The target was a PepSY-like domain-containing protein from Flavobacterium, annotated as putatively beta-lactamase-inhibitor-like. Its site comprised strands bearing acidic and small or aliphatic side chains, next to a basic loop.

Target sequence: MKNIILFALLLSGGFFCTAQSSKISVAELPQPAKIFLSKHYKNRPVASCRKKDASTAPYEVRLAQGTAIKFAENGDWREVDGDGASLPKAMLPENVAEYIQANFPRKRITSIEKSANSIEVNLNGDIALAFDAKGQLLQ

Starting antibody Fv: VH: QVQLVQSGAEVKKPGSSVKVSCKASGYTFTKYNIHWVRQAPGQGLEWIGVIRLHRGKTAYNQKFKGRATITADKSTSTAYMELSSLRSEDTAVYYCARGPSFPTVKNTGLDVWGQGTLVTVSS VL: QIQLTQSPSSLSASVGDRVTITCSASSSIDDLYWYQQKPGKAPKAWIYKASNLQSGVPSRFSGSGSGTDYTLTISSLQPEDFATYYCQQQEDKPYTFGGGTKVEIK

Co-folded model of the target and the binder:
Amino acid sequence: MKNIILFALLLSGGFFCTAQSSKISVAELPQPAKIFLSKHYKNRPVASCRKKDASTAPYEVRLAQGTAIKFAENGDWREVDGDGASLPKAMLPENVAEYIQANFPRKRITSIEKSANSIEVNLNGDIALAFDAKGQLLQ
Amino acid sequence: QVQLVQSGAEVKKPGSSVKVSCKASGYTFTKYNIHWVRQAPGQGLEWIGVIRLHRGKTAYNQKFKGRATITADKSTSTAYMELSSLRSEDTAVYYCARGPSFPTVKNTGLDVWGQGTLVTVSS
Amino acid sequence: QIQLTQSPSSLSASVGDRVTITCSASSSIDDLYWYQQKPGKAPKAWIYKASNLQSGVPSRFSGSGSGTDYTLTISSLQPEDFATYYCQQQEDKPYTFGGGTKVEIK
């Protein structure tokens, strides 16, 4: 049975078709998503796991500690948001992690967004860095 | 020349919503963030949230979770803050302020402020 | 979330006095900012990154500090300096302000 998040409020006129989100188990995640969680968040409790309809990153996992991860249909990760917690540099290509360590040594990674052509890394203090797929800084 | 011009004062009843606008001019809108800050009468400054214009991402003070919505229209260089389920303690002057987004050359904090919008919530 | 405690909450001073305002953070920060606000007006950016004066700010103002303890100093108070001064941190969200220090003439 699918969980409807905004059902009552979105049935009034003036809205498009509402996006629906279904509760799923961790076992129902695509294999690359499970590998990601075991590699970076081993032994971290999952607070919720959902699949959204009509999304380019439909799998949404929230950890009990607050971190939220979005995965593509094939299970590749697309977004990680620490919800105030620091994200490990190990999620990034080595040259990107080295750039951040060299130029922002006292800053923490707060979120990462990945697309086919770029990686956006957000640090605390509203610092947003964009890198191409090869890890070179975009400006 | 850099300006933020806000919409006019509003009087609202408890339980209603208000949407304050903030029109930017004199700079490249998408290269900066817009913050919202309020000040109740006789009180200090309280940060509400921010929109990062280049990707439209928002973040909110947890105090306003579920009630505040920050949006922007890039075609008009205008940011908006909507506050729902208004209470008398929401009576305040609401400010928008421009903040840097890296790779902006200098991080000068909230360097340009709107004139403020008084929102009065009374029955 | 990071709390900022300003001291004093208000002070009365004469033209020509040296005035010092403090801002203490609940945890270490790198980015502290100061704003001046006059009654009925929006805040103005005043000092950025602890010690850098915004354009147009008179040289009698200075800022210092690091980690958790920050100060704003006015070396010789002038009539136009009577205002409320706020510190703000932008280390982590929510980007909190101090409670303000009101500087009054006496």

All structures, and all gains, losses and neutral effects, were computational estimates rather than measurements. Numbering is sequential along each chain; binder residues are marked VH or VL, and all others belong to the target.

In the starting model, VH His54, Arg55 and Lys57 faced an acidic patch formed by target Glu79, Glu113 and Glu120. VL Asp30, Asp31 and Asp92 paired with target Arg106, Lys107 and Arg108, respectively. Each design was compared with its parent, the best design up to that point.

## Design 1

In silico, VH Ser101Leu/VL Asp92Ser sharply lowered affinity and was discarded. In the parent, VH Ser101 had only grazed target Asp126, while VL Asp92 in CDR-L3 had formed a salt bridge with target Arg108. The variant could not be placed reliably on the target. Either the lost charge pair or the added bulk may have been responsible.

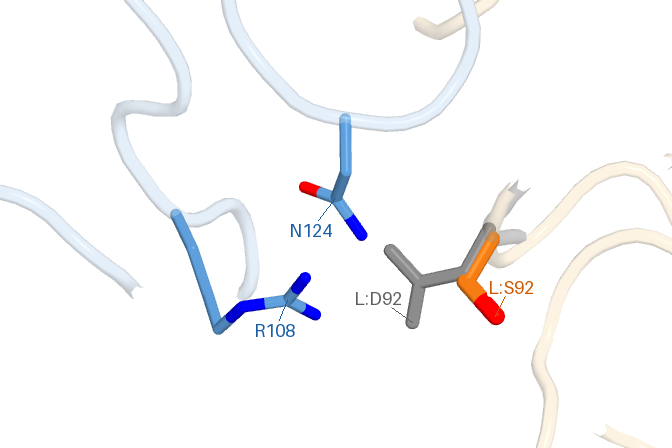
VL Asp92Ser overlaid on the parent's pose, with the old side chain gray, the new one orange, and target Arg108 and Asn124 blue. Dashes in these pictures mark polar contacts in a single prediction; the text goes by what most predictions agree on, which may be fewer bonds.

## Design 2

The binder was altered by VH Pro103Leu/Thr108Ile. Its predicted grip tightened greatly, and this design became the parent. VH Pro103 in CDR-H3 had brushed target Gln139, whereas the leucine packed against target Ala130 and formed a backbone-to-backbone hydrogen bond with Ala128. VH position 108 made no stable contact before or after.

The pose shifted: VH His35 and Pro100 engaged target Asp126, VH Val105 met target Phe104, and VH Lys57 stopped packing against target Glu113. Reseating of the loop may explain the gain, but neither substitution could be credited alone.

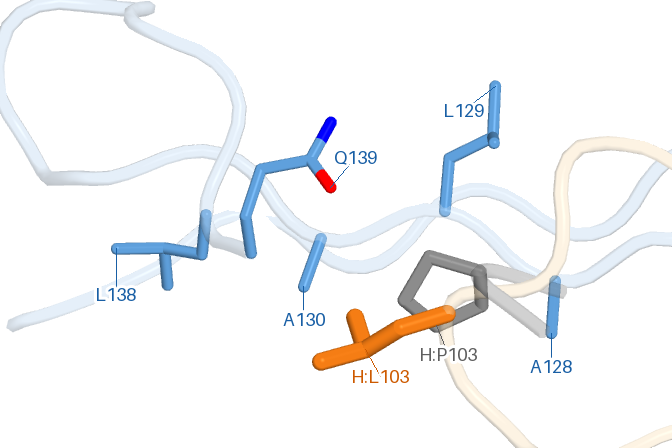
VH Pro103Leu, with the parent overlaid on the new pose, near target Ala128, Leu129, Ala130, Leu138 and Gln139.

## Design 3

VH Phe102Asp was predicted to make a much looser binder and was rejected. The CDR-H3 phenyl ring had rested on target Ala128 and Ala130, and no dependable pose emerged without it. A short, charged side chain was probably a poor cover for this nonpolar surface.

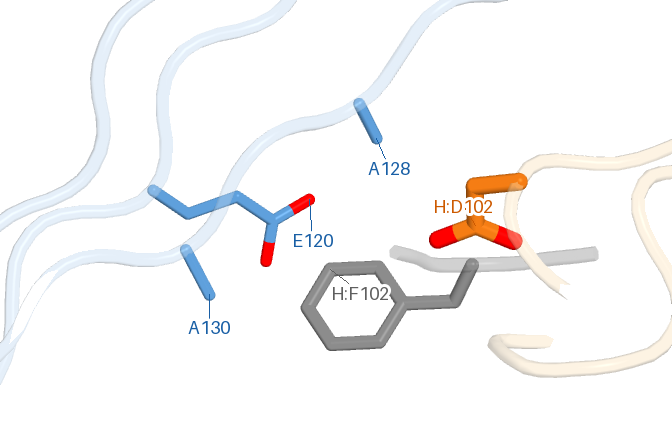
VH Phe102Asp with target Glu120, Ala128 and Ala130.

## Design 4

In silico, VH Lys57Gln/VL Asp30Ser lowered affinity, so the parent was kept. VH Lys57 had formed salt bridges with target Glu79 and Glu113, as had VL Asp30 with target Arg106. The neutral replacements made only glancing contacts. Losing these pairs apparently outweighed any relief of repulsion between VH Lys57 and target Lys70.

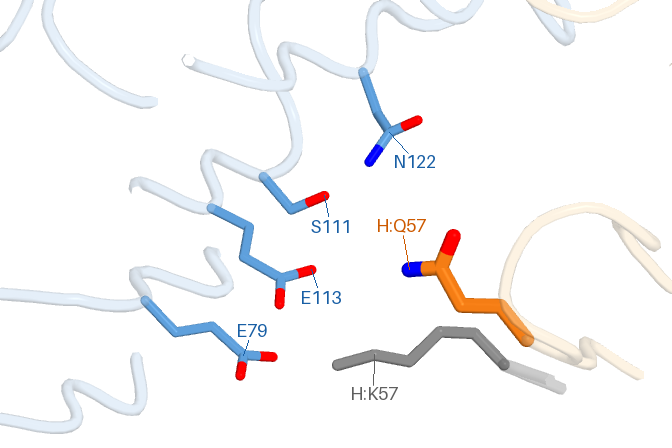
VH Lys57Gln with target Glu79, Ser111, Glu113 and Asn122.

## Design 5

The binder received VH His35Tyr/His54Val. Its modelled grip loosened, and neither substitution was retained. VH Tyr35 preserved the hydrogen bond to target Asp126 and added packing, but nonpolar VH Val54 could not replace the histidine's hydrogen bond to target Glu120. CDR-H3 also lost packing against target Phe104, Asp126 and Ala130, suggesting that the cost spread beyond the substituted positions.

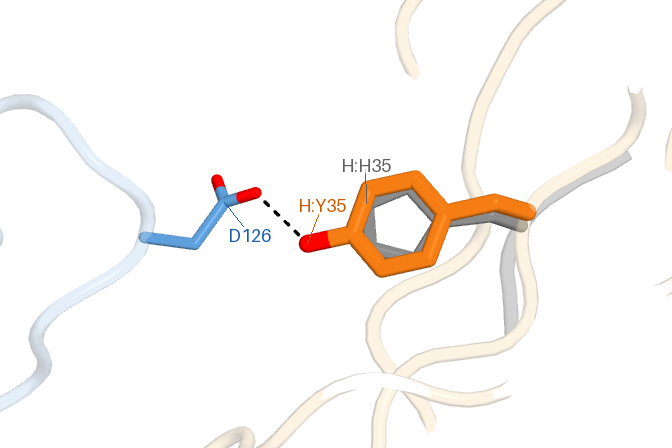
VH His35Tyr with target Asp126.

## Design 6

VH Phe102Val was expected to give a far looser binder and was discarded. With the ring over target Ala128 and Ala130 removed, the binder again lacked a reliable pose. Since valine is nonpolar, hydrophobicity alone seemed insufficient; the ring's reach and broad face probably mattered.

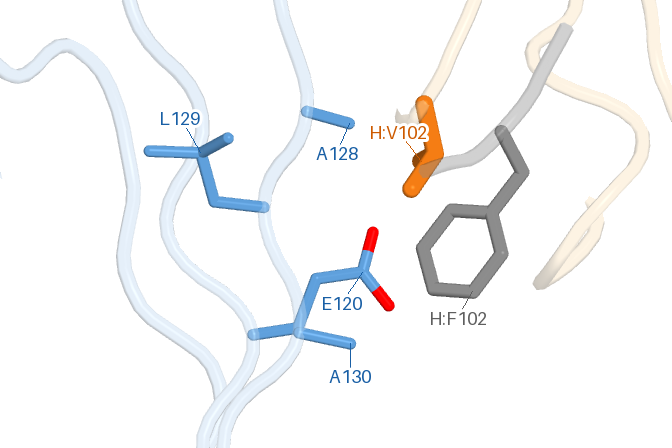
VH Phe102Val with target Glu120, Ala128, Leu129 and Ala130.

## Design 7

In silico, VH Pro100Gly/VL Tyr95Ile reduced affinity and was not kept. Both original residues had packed against target Asp126, and the tyrosine had also hydrogen-bonded to it. The glycine offered a backbone hydrogen bond, but the isoleucine made no lasting contact, and VH Leu103 lost its hold on target Ala128 and Ala130. New contacts elsewhere, including a salt bridge from VL Asp30 to target Lys107, apparently did not compensate.

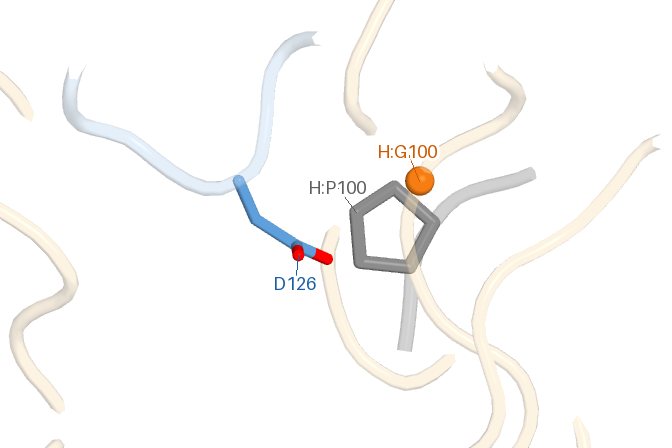
VH Pro100Gly with target Asp126.

## Design 8

The binder was altered by VH Leu103Phe. Its predicted grip stayed about the same, and the parent was retained. Phenylalanine packed against target Ala130 as leucine had, although the backbone hydrogen bond to target Ala128 disappeared. The larger side chain seemed tolerated, without net benefit.

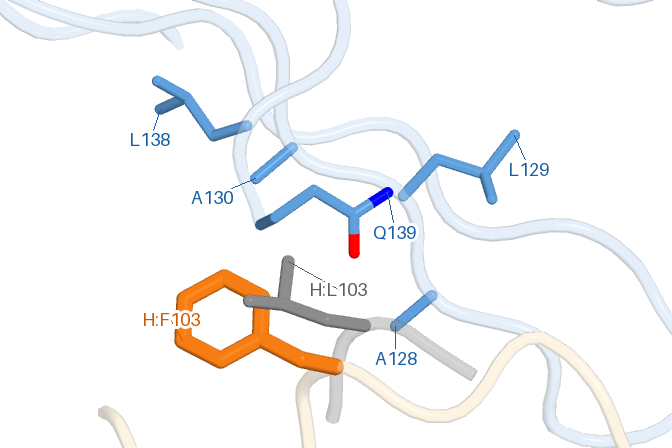
VH Leu103Phe with target Ala128, Leu129, Ala130, Leu138 and Gln139.

## Design 9

VH Thr104Ser/Lys106Ile was predicted to make a tighter binder, which became the parent. Like the threonine, VH Ser104 only skimmed target Ile127 and Ala128. VH Ile106 lightly touched target Ile127, whereas the lysine had made no stable contact. These marginal CDR-H3 contacts did not explain the gain.

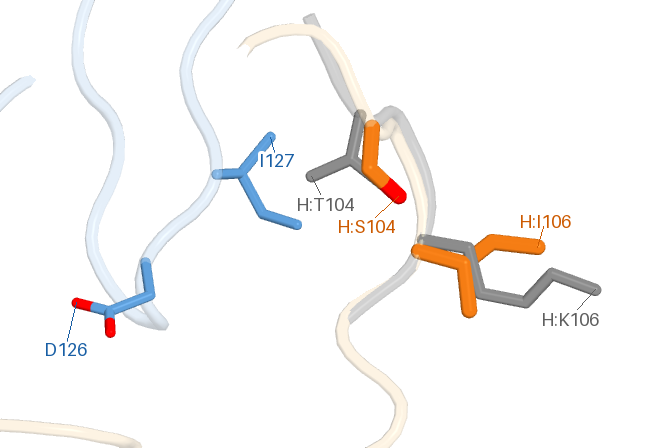
VH Thr104Ser/Lys106Ile with target Asp126 and Ile127.

## Design 10

In silico, VH Arg52Gly/VL Glu91Leu greatly lowered affinity and was rejected. Hydrogen bonds from VH Arg52 to target Asn122 and from VL Glu91 to target Asn124 were lost, as were salt bridges to target Arg106 and Asp126 and the backbone bond to Ala128. VL Leu91 gained a backbone bond with target Gly125, and VL Asp30 paired with target Lys107, but these seemed poor replacements for the original polar network.

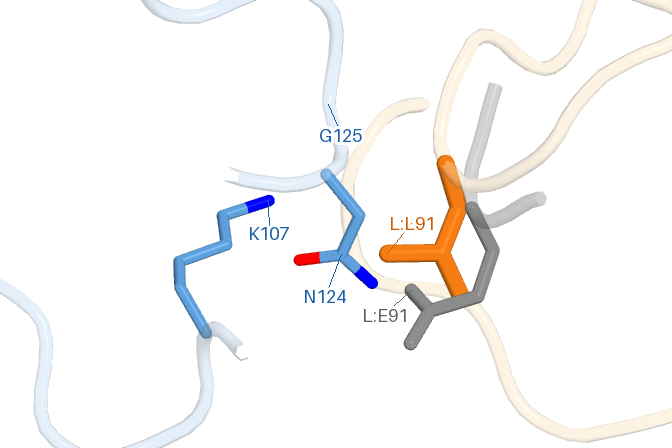
VL Glu91Leu with target Lys107, Asn124 and Gly125.

## Design 11

The binder received VH Ser104Gly/Asn107Val. Its computed grip loosened severely, and the parent stood. VH Asn107 had hydrogen-bonded to the backbone of target Gly125, which a valine side chain cannot do, and VH Gly104 lost the serine's light contacts. New interactions formed with target Glu120 and Ala128, while others with Asp126 and Ala130 disappeared. The missing amide, the more flexible glycine or both may have unsettled CDR-H3.

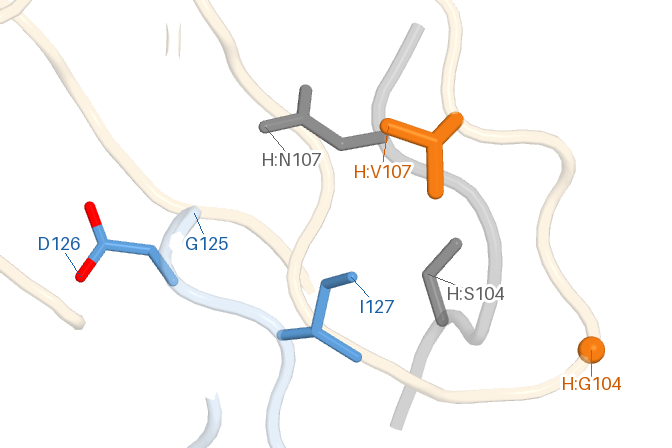
VH Ser104Gly/Asn107Val with target Gly125, Asp126 and Ile127.

## Design 12

VH Leu103Pro, a reversion, was predicted to give a tighter binder and was carried forward. Proline gave up the leucine's packing against target Leu129 and Ala130 and its backbone bond with Ala128. However, VH Ser104 took over that bond, and VH Phe102 gained packing against target Ala130. In this altered loop, proline's rigidity may have helped position its neighbors.

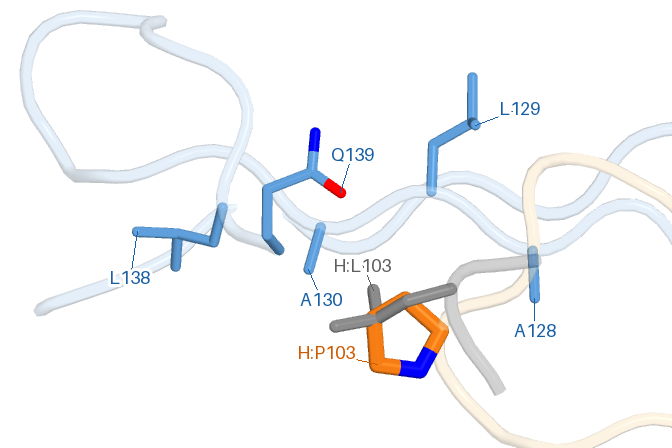
VH Leu103Pro with target Ala128, Leu129, Ala130, Leu138 and Gln139.

## Design 13

In silico, VH His54Lys/Ser104Met sharply reduced affinity and was discarded. VH His54 had packed against and hydrogen-bonded to target Glu120, while VH Ser104 had bonded to the backbone of target Asp126 and Ala128. Neither replacement held a contact, despite lysine's complementary charge. These close polar interactions probably did not suit long, flexible side chains.

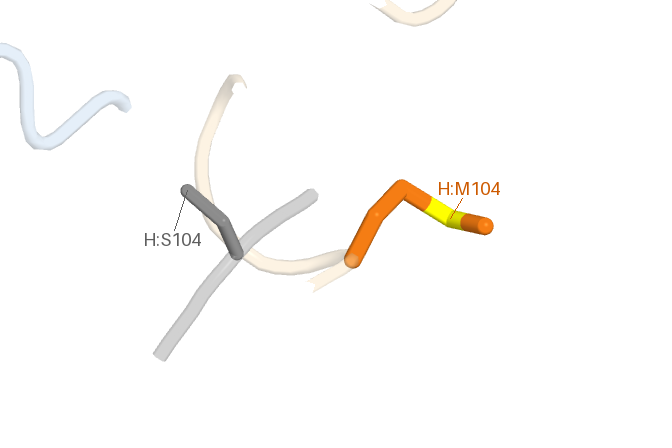
VH Ser104Met, with the parent overlaid on the new pose and no target residue near enough to draw.

## Design 14

The binder was altered by VH Arg52Lys/Pro103Phe. Its predicted grip loosened greatly, and the parent was kept. VH Lys52 preserved the charge but lost the hydrogen bond to target Asn122. VH Phe103 packed against target Ala130, yet the bond from VH Ser104 to target Ala128 disappeared. Target Asp126 gained a hydrogen bond from VH Asn33 but lost its salt bridge with VL Lys93. Loss of either the guanidinium group or the proline constraint could have been responsible.

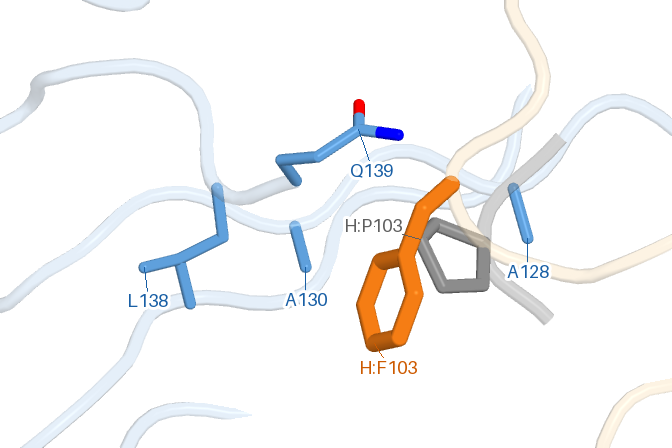
VH Pro103Phe with target Ala128, Ala130, Leu138 and Gln139.

## Design 15

VH Phe102His was expected to make a much looser binder and was rejected. Phenylalanine had covered target Glu120, Ala128 and Ala130, whereas histidine merely grazed target Gln139. The pose shifted, and although some new contacts formed, VH Ser104 lost its backbone bond to target Ala128. A smaller, more polar ring apparently could not seat the loop.

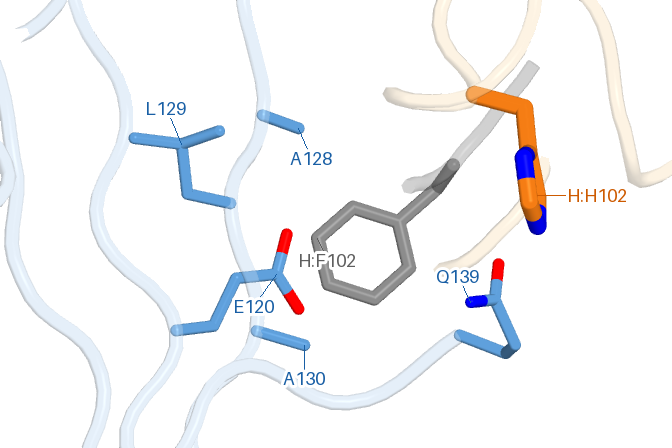
VH Phe102His with target Glu120, Ala128, Leu129, Ala130 and Gln139.

## Final design and target preferences

Design 12 was the best overall, with a confidently modelled interface and far better predicted binding than the start. Its net substitutions were VH Thr104Ser/Lys106Ile/Thr108Ile.

Final sequence: VH: QVQLVQSGAEVKKPGSSVKVSCKASGYTFTKYNIHWVRQAPGQGLEWIGVIRLHRGKTAYNQKFKGRATITADKSTSTAYMELSSLRSEDTAVYYCARGPSFPSVINIGLDVWGQGTLVTVSS VL: QIQLTQSPSSLSASVGDRVTITCSASSSIDDLYWYQQKPGKAPKAWIYKASNLQSGVPSRFSGSGSGTDYTLTISSLQPEDFATYYCQQQEDKPYTFGGGTKVEIK

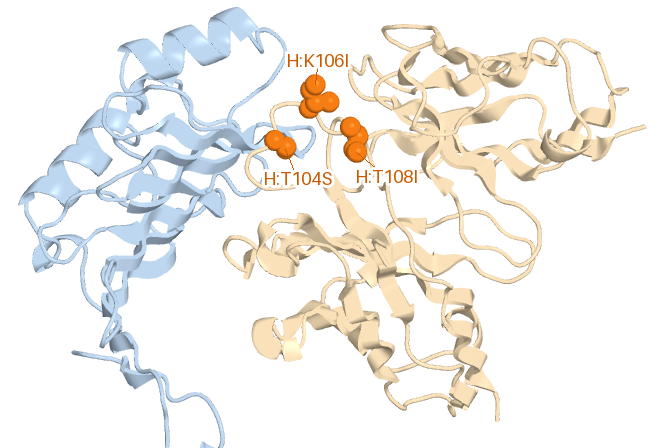
The final complex, with the target pale blue, the binder pale orange and side chains that differ from the start as orange spheres.

The predictions favored a large nonpolar ring at VH position 102, over target Ala128 and Ala130. This was the clearest preference, since aspartate, valine and histidine were each strongly disfavored on their own. Nearby, they favored rigid VH Pro103 followed by small, polar VH Ser104, which joined VH Asn107 in hydrogen-bonding to the target backbone. The two new isoleucines accompanied gains, but their roles remained unresolved.

Paired substitutions supported the other preferences less directly. The predictions favored VH Pro100 and VL Tyr95 against target Asp126, and hydrogen bonding from VH Arg52, VH His54 and VL Glu91 to target Asn122, Glu120 and Asn124, respectively. They also favored basic CDR-H2 residues opposite the acidic strands and VL aspartates opposite the basic loop. On this evidence, the changes to avoid were neutralizing those charge pairs, trading hydrogen-bonding side chains for aliphatic ones, and replacing VH Phe102 with a smaller or more polar residue.